The starting design was a 94-residue helical minibinder against a Vibrio lipoprotein, possibly a single domain of it.

Target: MMKKSIACLLFLLLSGCSAHVDKFGYLKNWNDKWQQCDELGKQTVLNFPKSVWFESLSLGDKKEVFIYIYSLKEFECAQVEAEKLKSVLDDVEITTLNEVLSGFIYFEPPSDERIKHLDRVALENLASSINGPFNGLATAERMGLVEF

Starting binder: MEDVLEALKKLKRKIVKKVVKKGMSDGTESEEDIDEIIEDAQDEADEIYEEIVEKREEEDDDDEEEEEDILFALMVYLAFKFRIKRILLFALLD

Computed backbone of the complex, before any changes:
Amino acid sequence: MMKKSIACLLFLLLSGCSAHVDKFGYLKNWNDKWQQCDELGKQTVLNFPKSVWFESLSLGDKKEVFIYIYSLKEFECAQVEAEKLKSVLDDVEITTLNEVLSGFIYFEPPSDERIKHLDRVALENLASSINGPFNGLATAERMGLVEF
Amino acid sequence: MEDVLEALKKLKRKIVKKVVKKGMSDGTESEEDIDEIIEDAQDEADEIYEEIVEKREEEDDDDEEEEEDILFALMVYLAFKFRIKRILLFALLD
């Protein structure tokens, strides 16, 4: 009779545990981490003007520093999950994902190309005073970097 | 699968265009708020998700390759949904 049905079900569960920590599982973990990072940052509204150096920058340079620091904190928050996911994707999958997400994939630290003309020590001091992801829209609005 | 990813790219472009238009024309009329742009983008992303589900229901259930493609597309959709605020932020800063 059907006494072995429970054993078959348990066997299927065990099989699922052993082999399929693969790209779909890593993609799920990465998505879940992004949700956690978003929740951590949602409540954190900053104000960079406490940095005298930052306050002295042009509006354009303030925007570039903001983008760099925001992206750095986003990268750091999910870095472990992103590295694991990257290790199981092929180049076509990475390119496709990066295109859809427009660089919000955060597999690498943000480029410093647009801020390399700025005082690096002052920039790094400011970045190090920020402890994690923050609310980008609310912070940018509070700082007067987006439409008033 | 490629159709779903292309739809997501088009949605991204629509979001960017809406934000640029808002920034150029409305400076002080920000009662059409950022929240409405976000909600509209999330509604469009939900429509893409429903398209993925319909496609899965129309396909043969025995094809594991098609199921993996649908699962990958679903995961990309979920990643995109959490990125909408970031897309908007960078468009506003540009």

Helix 3 supplied most of the interface. Its F72, M75, V76 and A79 covered a hydrophobic surface including target F24, L27, V100 and L101. Further along, R86 formed salt bridges with target D38 and E74, while L89, F90 and L93 gathered around target F66, I67 and Y70. Helix 1 lay against target E99 and V100. All structures and binding outcomes here came from computational prediction, and none was measured experimentally.

## Mutant 1

K9Y with L89Q was predicted to diminish binding. In the starting design, the initial reference, K9 paired with target E99, and L89 nestled among target F66, Y70, G136 and L137. The mutant could not be placed reliably, but losing a salt bridge and putting an amide into a hydrophobic site were both plausible costs.

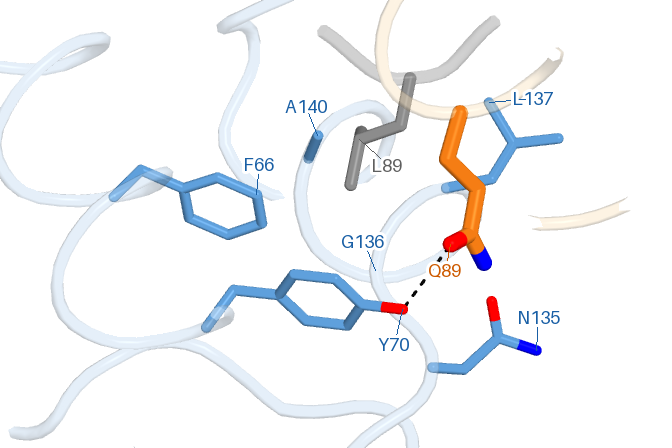
L89Q near target F66, Y70 and L137, with the old side chain gray, the new one orange and target residues blue. These views use one predicted model apiece and draw its polar contacts as dashes; the text counts only contacts that most of the models share.

## Mutant 2

The pair R83D and L89E was predicted to be damaging. R83 had rested against target W30, W34 and L101 and hydrogen-bonded to the backbone of target F104. No dependable pose emerged, though both carboxylates would probably be costly to bury in such nonpolar surroundings.

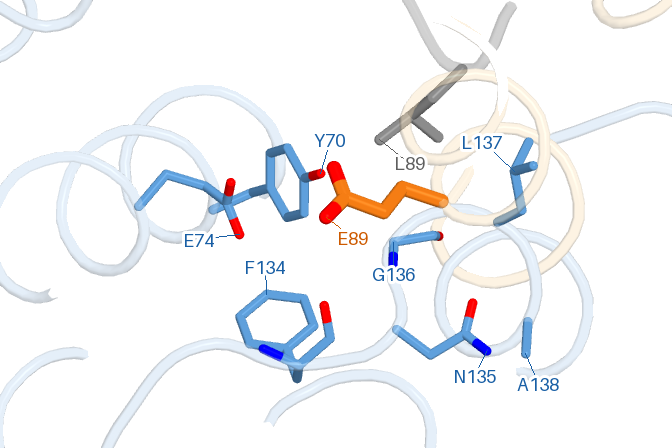
L89E laid onto the reference pose, near target Y70, E74 and L137.

## Mutant 3

Together, E29K, L74I and L89M were predicted to boost binding, and all three entered the reference. M89 kept leucine's contacts with target Y70, G136 and L137 but lost target F66. K29, in a loop, grazed target F148, while position 74 made no lasting target contact before or after. Flexible, nonpolar methionine may have suited its site, but the contacts did not clearly explain the gain.

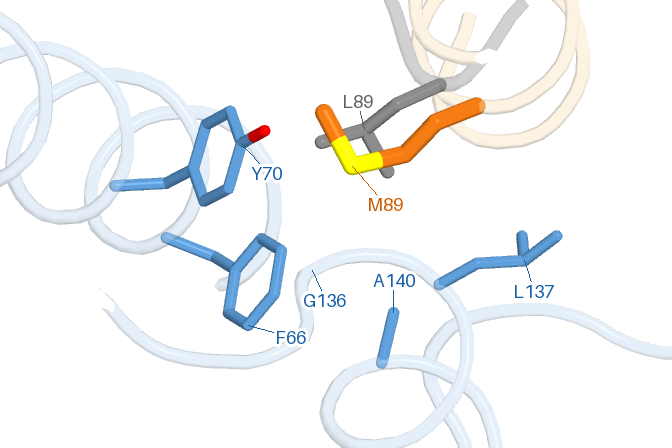
L89M among target F66, Y70, G136 and L137.

## Mutant 4

L71M, M75T and M89V were predicted to diminish binding sharply. L71 had touched target F24, and M75 had spanned target F24, L27 and K28. The new arrangement was uncertain. Threonine and valine are shorter than methionine and beta-branched, so they may have sacrificed both reach and helix stability.

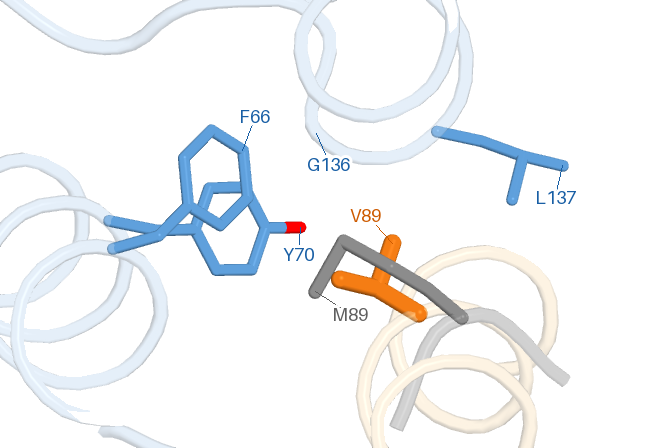
M89V beside target F66, Y70 and L137.

## Mutant 5

Combining F72D with I87L was predicted to be severely damaging, and left no trustworthy pose. F72 had covered target F24 and L27, while I87 met target F104. Replacing an aromatic ring with a small charged group looked the harsher change, although the two were not separated.

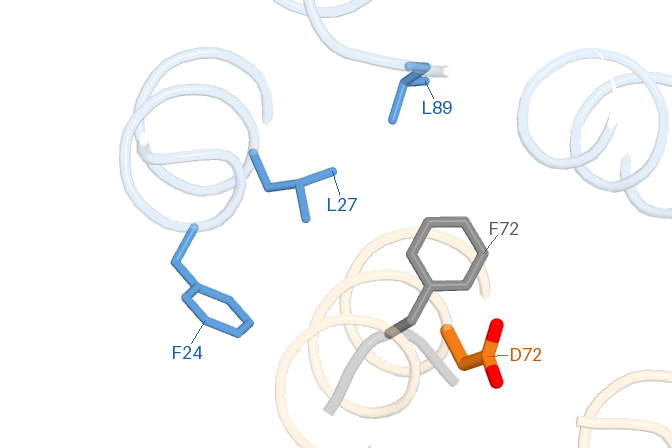
F72D near target F24, L27 and L89.

## Mutant 6

V16R plus F80L was predicted to diminish binding greatly. V16, on helix 1, had leaned on target F104, whereas F80 only brushed target L101. With the mutant's placement unresolved, one possibility was that arginine crowded a nonpolar spot, and another that leucine disturbed the binder's own packing.

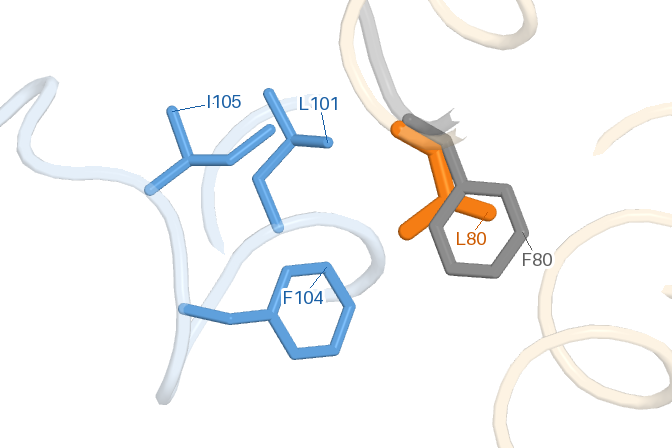
F80L near target L101, F104 and I105.

## Mutant 7

K12S and R86I were predicted to be highly damaging together. K12 had hydrogen-bonded to the target backbone at E99, V100 and S102. R86 had bridged target D38 and E74 and hydrogen-bonded to target Y70. No reliable complex was obtained, but isoleucine can supply neither the charge nor the hydrogen bonds that this acidic site appeared to favor.

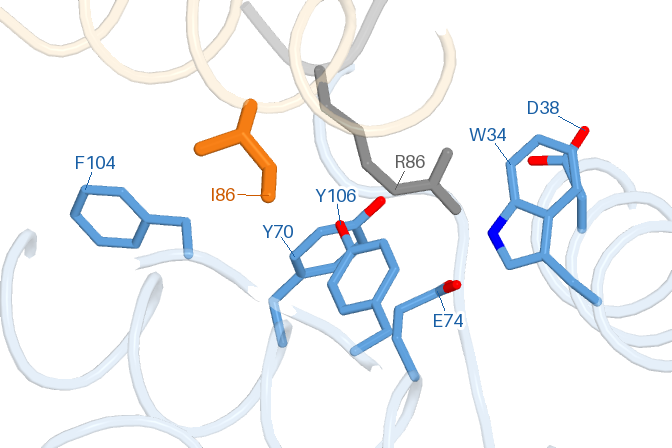
R86I among target W34, D38, Y70 and E74.

## Mutant 8

The combination of M1Q, L71S and I87K was predicted to diminish binding. M1 had scarcely reached target E93, while L71 and I87 sat against target F24 and F104, respectively. Poorer coverage of those two rings was a reasonable guess, since the new contacts could not be established.

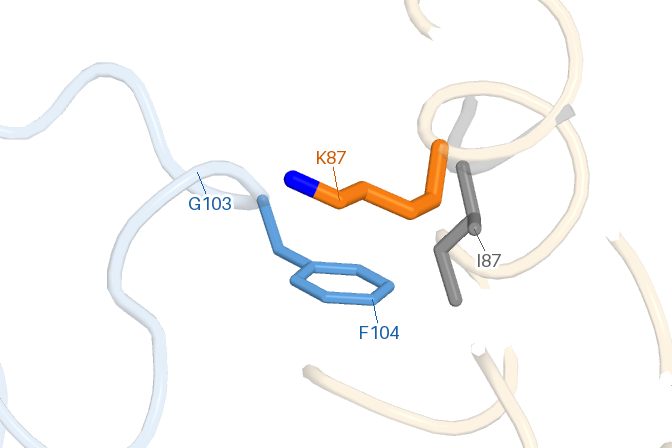
I87K beside target G103 and F104.

## Mutant 9

K9L, R83V and L93I were predicted to be strongly damaging. Lysine's charge opposite target E99 was removed, as was the long arginine against target W34. L93 had fitted among target F66, I67, L145 and V146, where different branching might matter. Without a credible pose, the blame could not be divided.

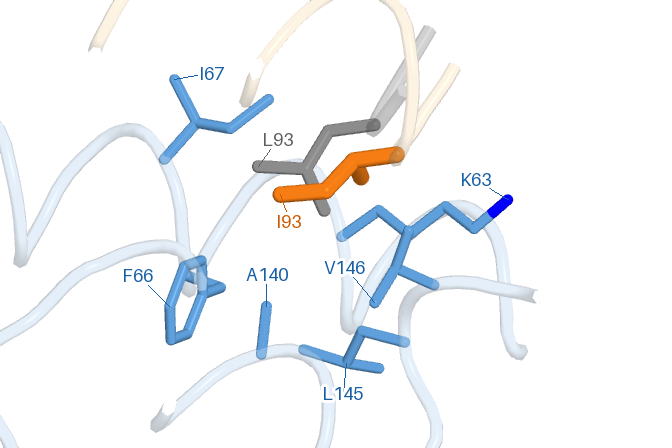
L93I among target F66, I67, L145 and V146.

## Mutant 10

A79Y with F80H was predicted to diminish binding steeply. Both original residues faced target L101, A79 closely and F80 marginally. The mutant found no well-defined position, perhaps because tyrosine needed far more room than alanine had occupied between helix 3 and the target.

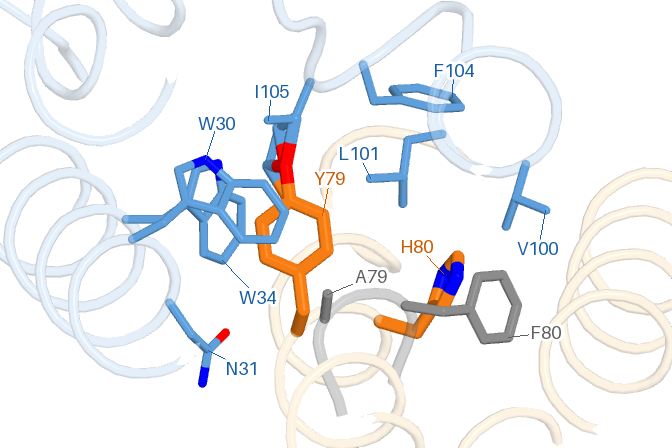
A79Y and F80H near target W30, L101 and F104.

## Mutant 11

As a set, K9V, R83W and M89S were predicted to be very damaging. The original residues had engaged target E99, target W34 and the site around target Y70 and L137, respectively. The geometry was doubtful, but valine lacks lysine's charge, tryptophan adds rigid bulk, and serine would probably underfill methionine's site.

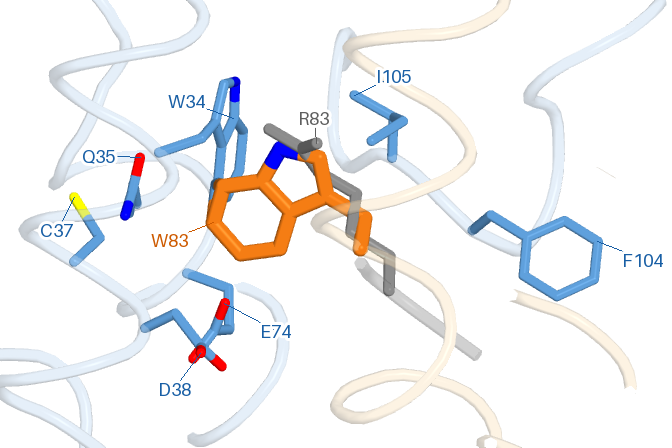
R83W near target W34, D38 and F104.

## Mutant 12

Pairing K12V with A79N was predicted to diminish binding severely, with no clear placement on the target. Valine's side chain could not reproduce K12's hydrogen bonds to the target backbone. Asparagine, like tyrosine earlier, may have been too large or too polar for alanine's place against target L101.

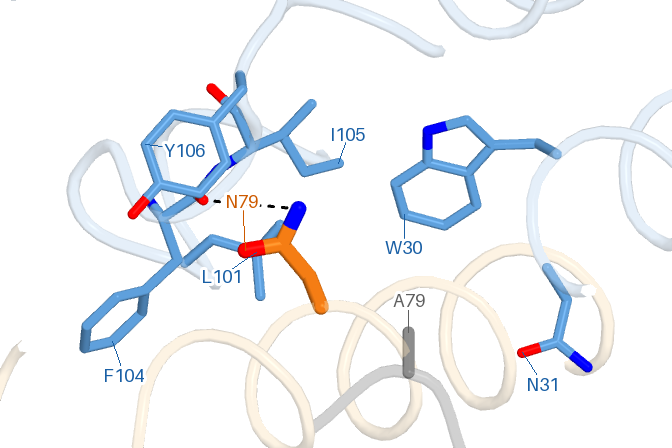
A79N near target W30, N31 and L101.

## Mutant 13

R83V and D94E were predicted to be damaging. V83 retained target W34 and added target F104, while the terminal residue only skimmed target K63 in either form. Elsewhere, E68 gained a salt bridge to target K23, but V76 lost target L97 and K85 approached the like-charged target K42. Those last two shifts may have outweighed the additions.

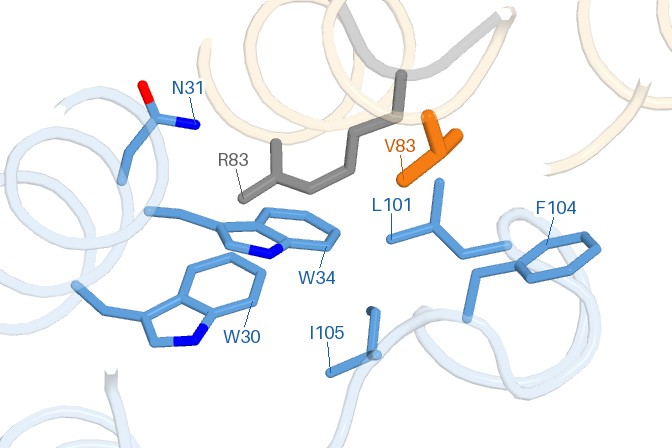
R83V among target W30, W34, L101 and F104.

## Mutant 14

F72D alongside R83W was predicted to diminish binding drastically. Both had appeared in earlier losing combinations, and again the pose was unreliable. Aspartate presumably could not replace the ring against target F24 and L27, and tryptophan may have fitted poorly beside target W34.

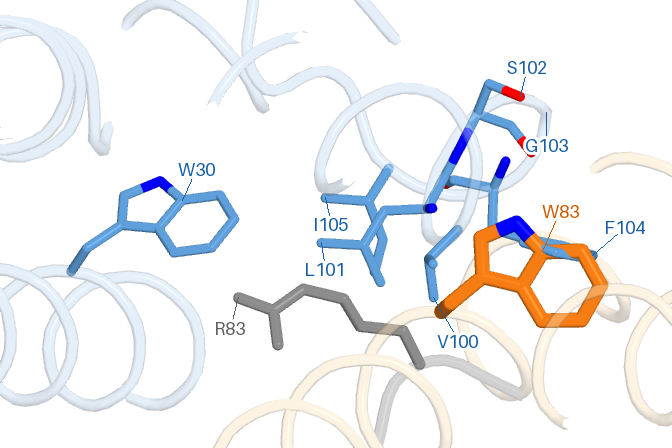
R83W laid onto the reference pose, near target W30, L101 and F104.

## Mutant 15

K12S with L71R was predicted to be highly advantageous, and both joined the reference. S12 kept just the packing and backbone hydrogen bond to target V100 from lysine's wider network. R71 still lay against target F24, plausibly through its aliphatic stem. K9 gained target T96, M75 packed against target N31, and F80 met target V100, suggesting that the smaller serine let the helices settle closer, though neither mutation was isolated. The result also pointed to R86I as the likelier problem in mutant 7.

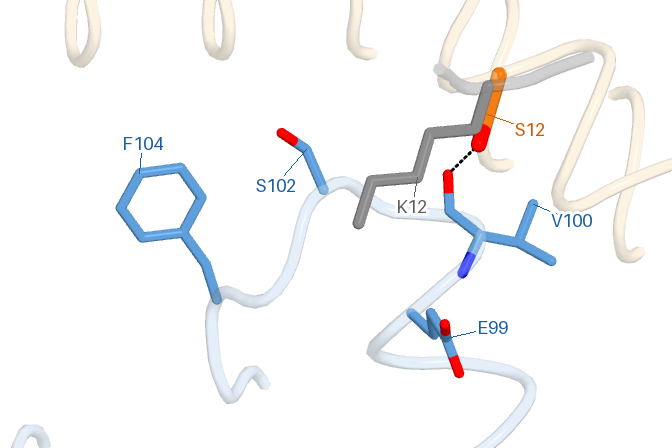
K12S beside target E99, V100, S102 and F104.

## Mutant 16

I34V and V53L, both on helix 2, were predicted to boost binding and were carried forward. V34 kept isoleucine's contact with target F148 and added target L137, while neither residue at 53 engaged the target steadily. T28 reached target F148 as K29 let go of it, E31 met target A138, and E68 paired with target K23, although M75 lost target F24. Helix 2 and the preceding loop may have found a better seat.

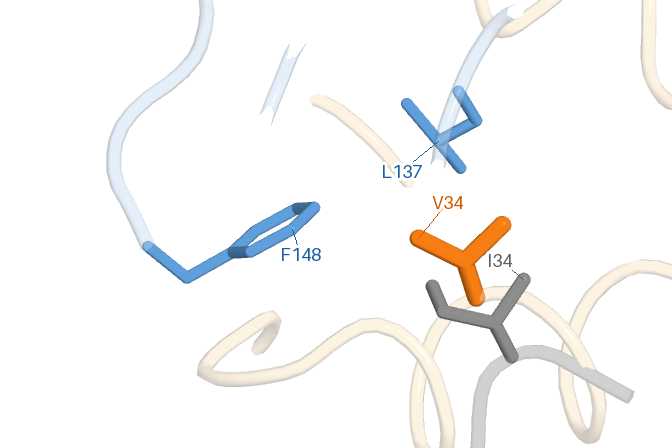
I34V beside target L137 and F148.

## Mutant 17

K9L plus E58K was predicted to be severely damaging. L9 touched target E99 and V100 but gave up lysine's salt bridge and its contact with target T96. The newly acquired contacts of T28, E31 and V34 also vanished. Position 58 had no stable target contact either way, making the salt bridge the leading suspect, though the charge reversal could have acted indirectly.

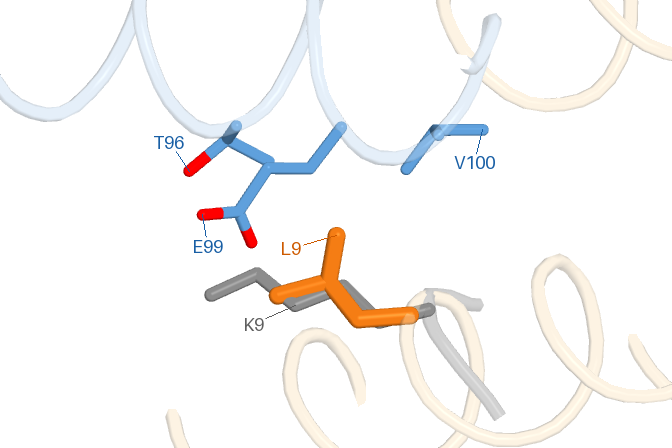
K9L near target T96, E99 and V100.

## Mutant 18

K9L, R71Q and R83V together were predicted to diminish binding. Much of the packing survived, with L9 against target T96, E99 and V100, Q71 against target F24, and V83 against target W34, L101 and F104. However, the salt bridge to target E99 disappeared, along with the hydrogen bonds from R83 and S12 to the target backbone and the contacts of T28 and E31. Nonpolar packing apparently did not compensate.

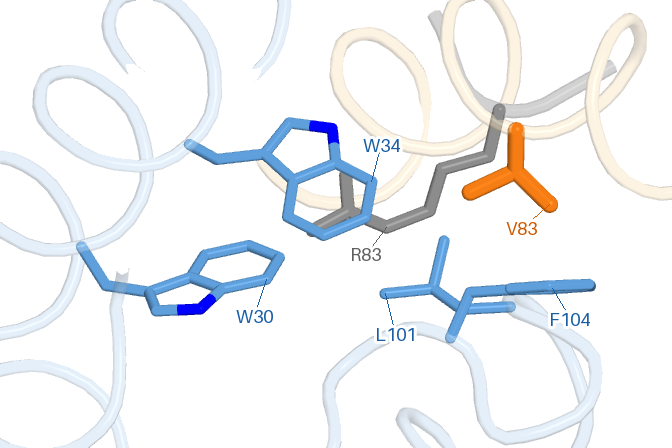
R83V beside target W30, W34, L101 and F104.

## What the target favored

The best design was mutant 16, predicted to bind far better than the start. It carried K12S, E29K, I34V, V53L, L71R, L74I and L89M.

Final binder: MEDVLEALKKLSRKIVKKVVKKGMSDGTKSEEDVDEIIEDAQDEADEIYEEILEKREEEDDDDEEEEEDIRFAIMVYLAFKFRIKRILMFALLD

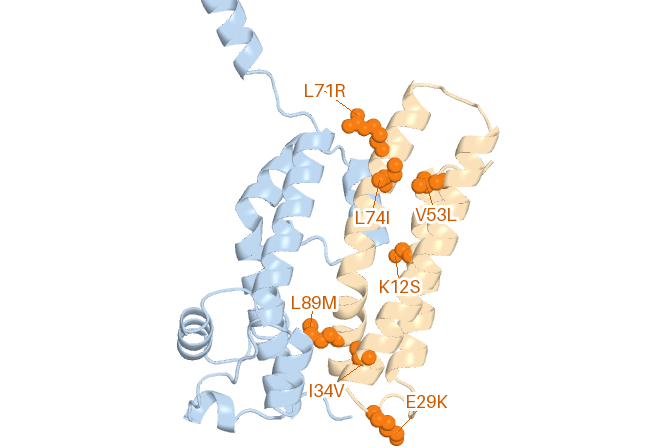
The final complex, with the target pale blue, the binder pale orange and side chains differing from the start as orange spheres.

The predictions favored a largely hydrophobic face on helix 3. This meant an aromatic F72 against target F24 and L27, a long M75 beside it, a small A79 against target L101, and methionine at 89 between target Y70 and L137. V76, F80, I87, F90 and L93 completed that face, with V34 adding support from helix 2.

They also favored specific polar anchors: K9 opposite target E99, R86 between target D38 and E74, and R83 reaching past target W34 to the backbone of target F104. Serine at 12 and arginine at 71 did well as a pair.

Combinations that removed the basic anchors, enlarged position 79, or put short polar or acidic side chains at 72, 75 or 89 fared worse in predicted binding. Because every mutant carried several mutations, these preferences for individual positions remained inferences.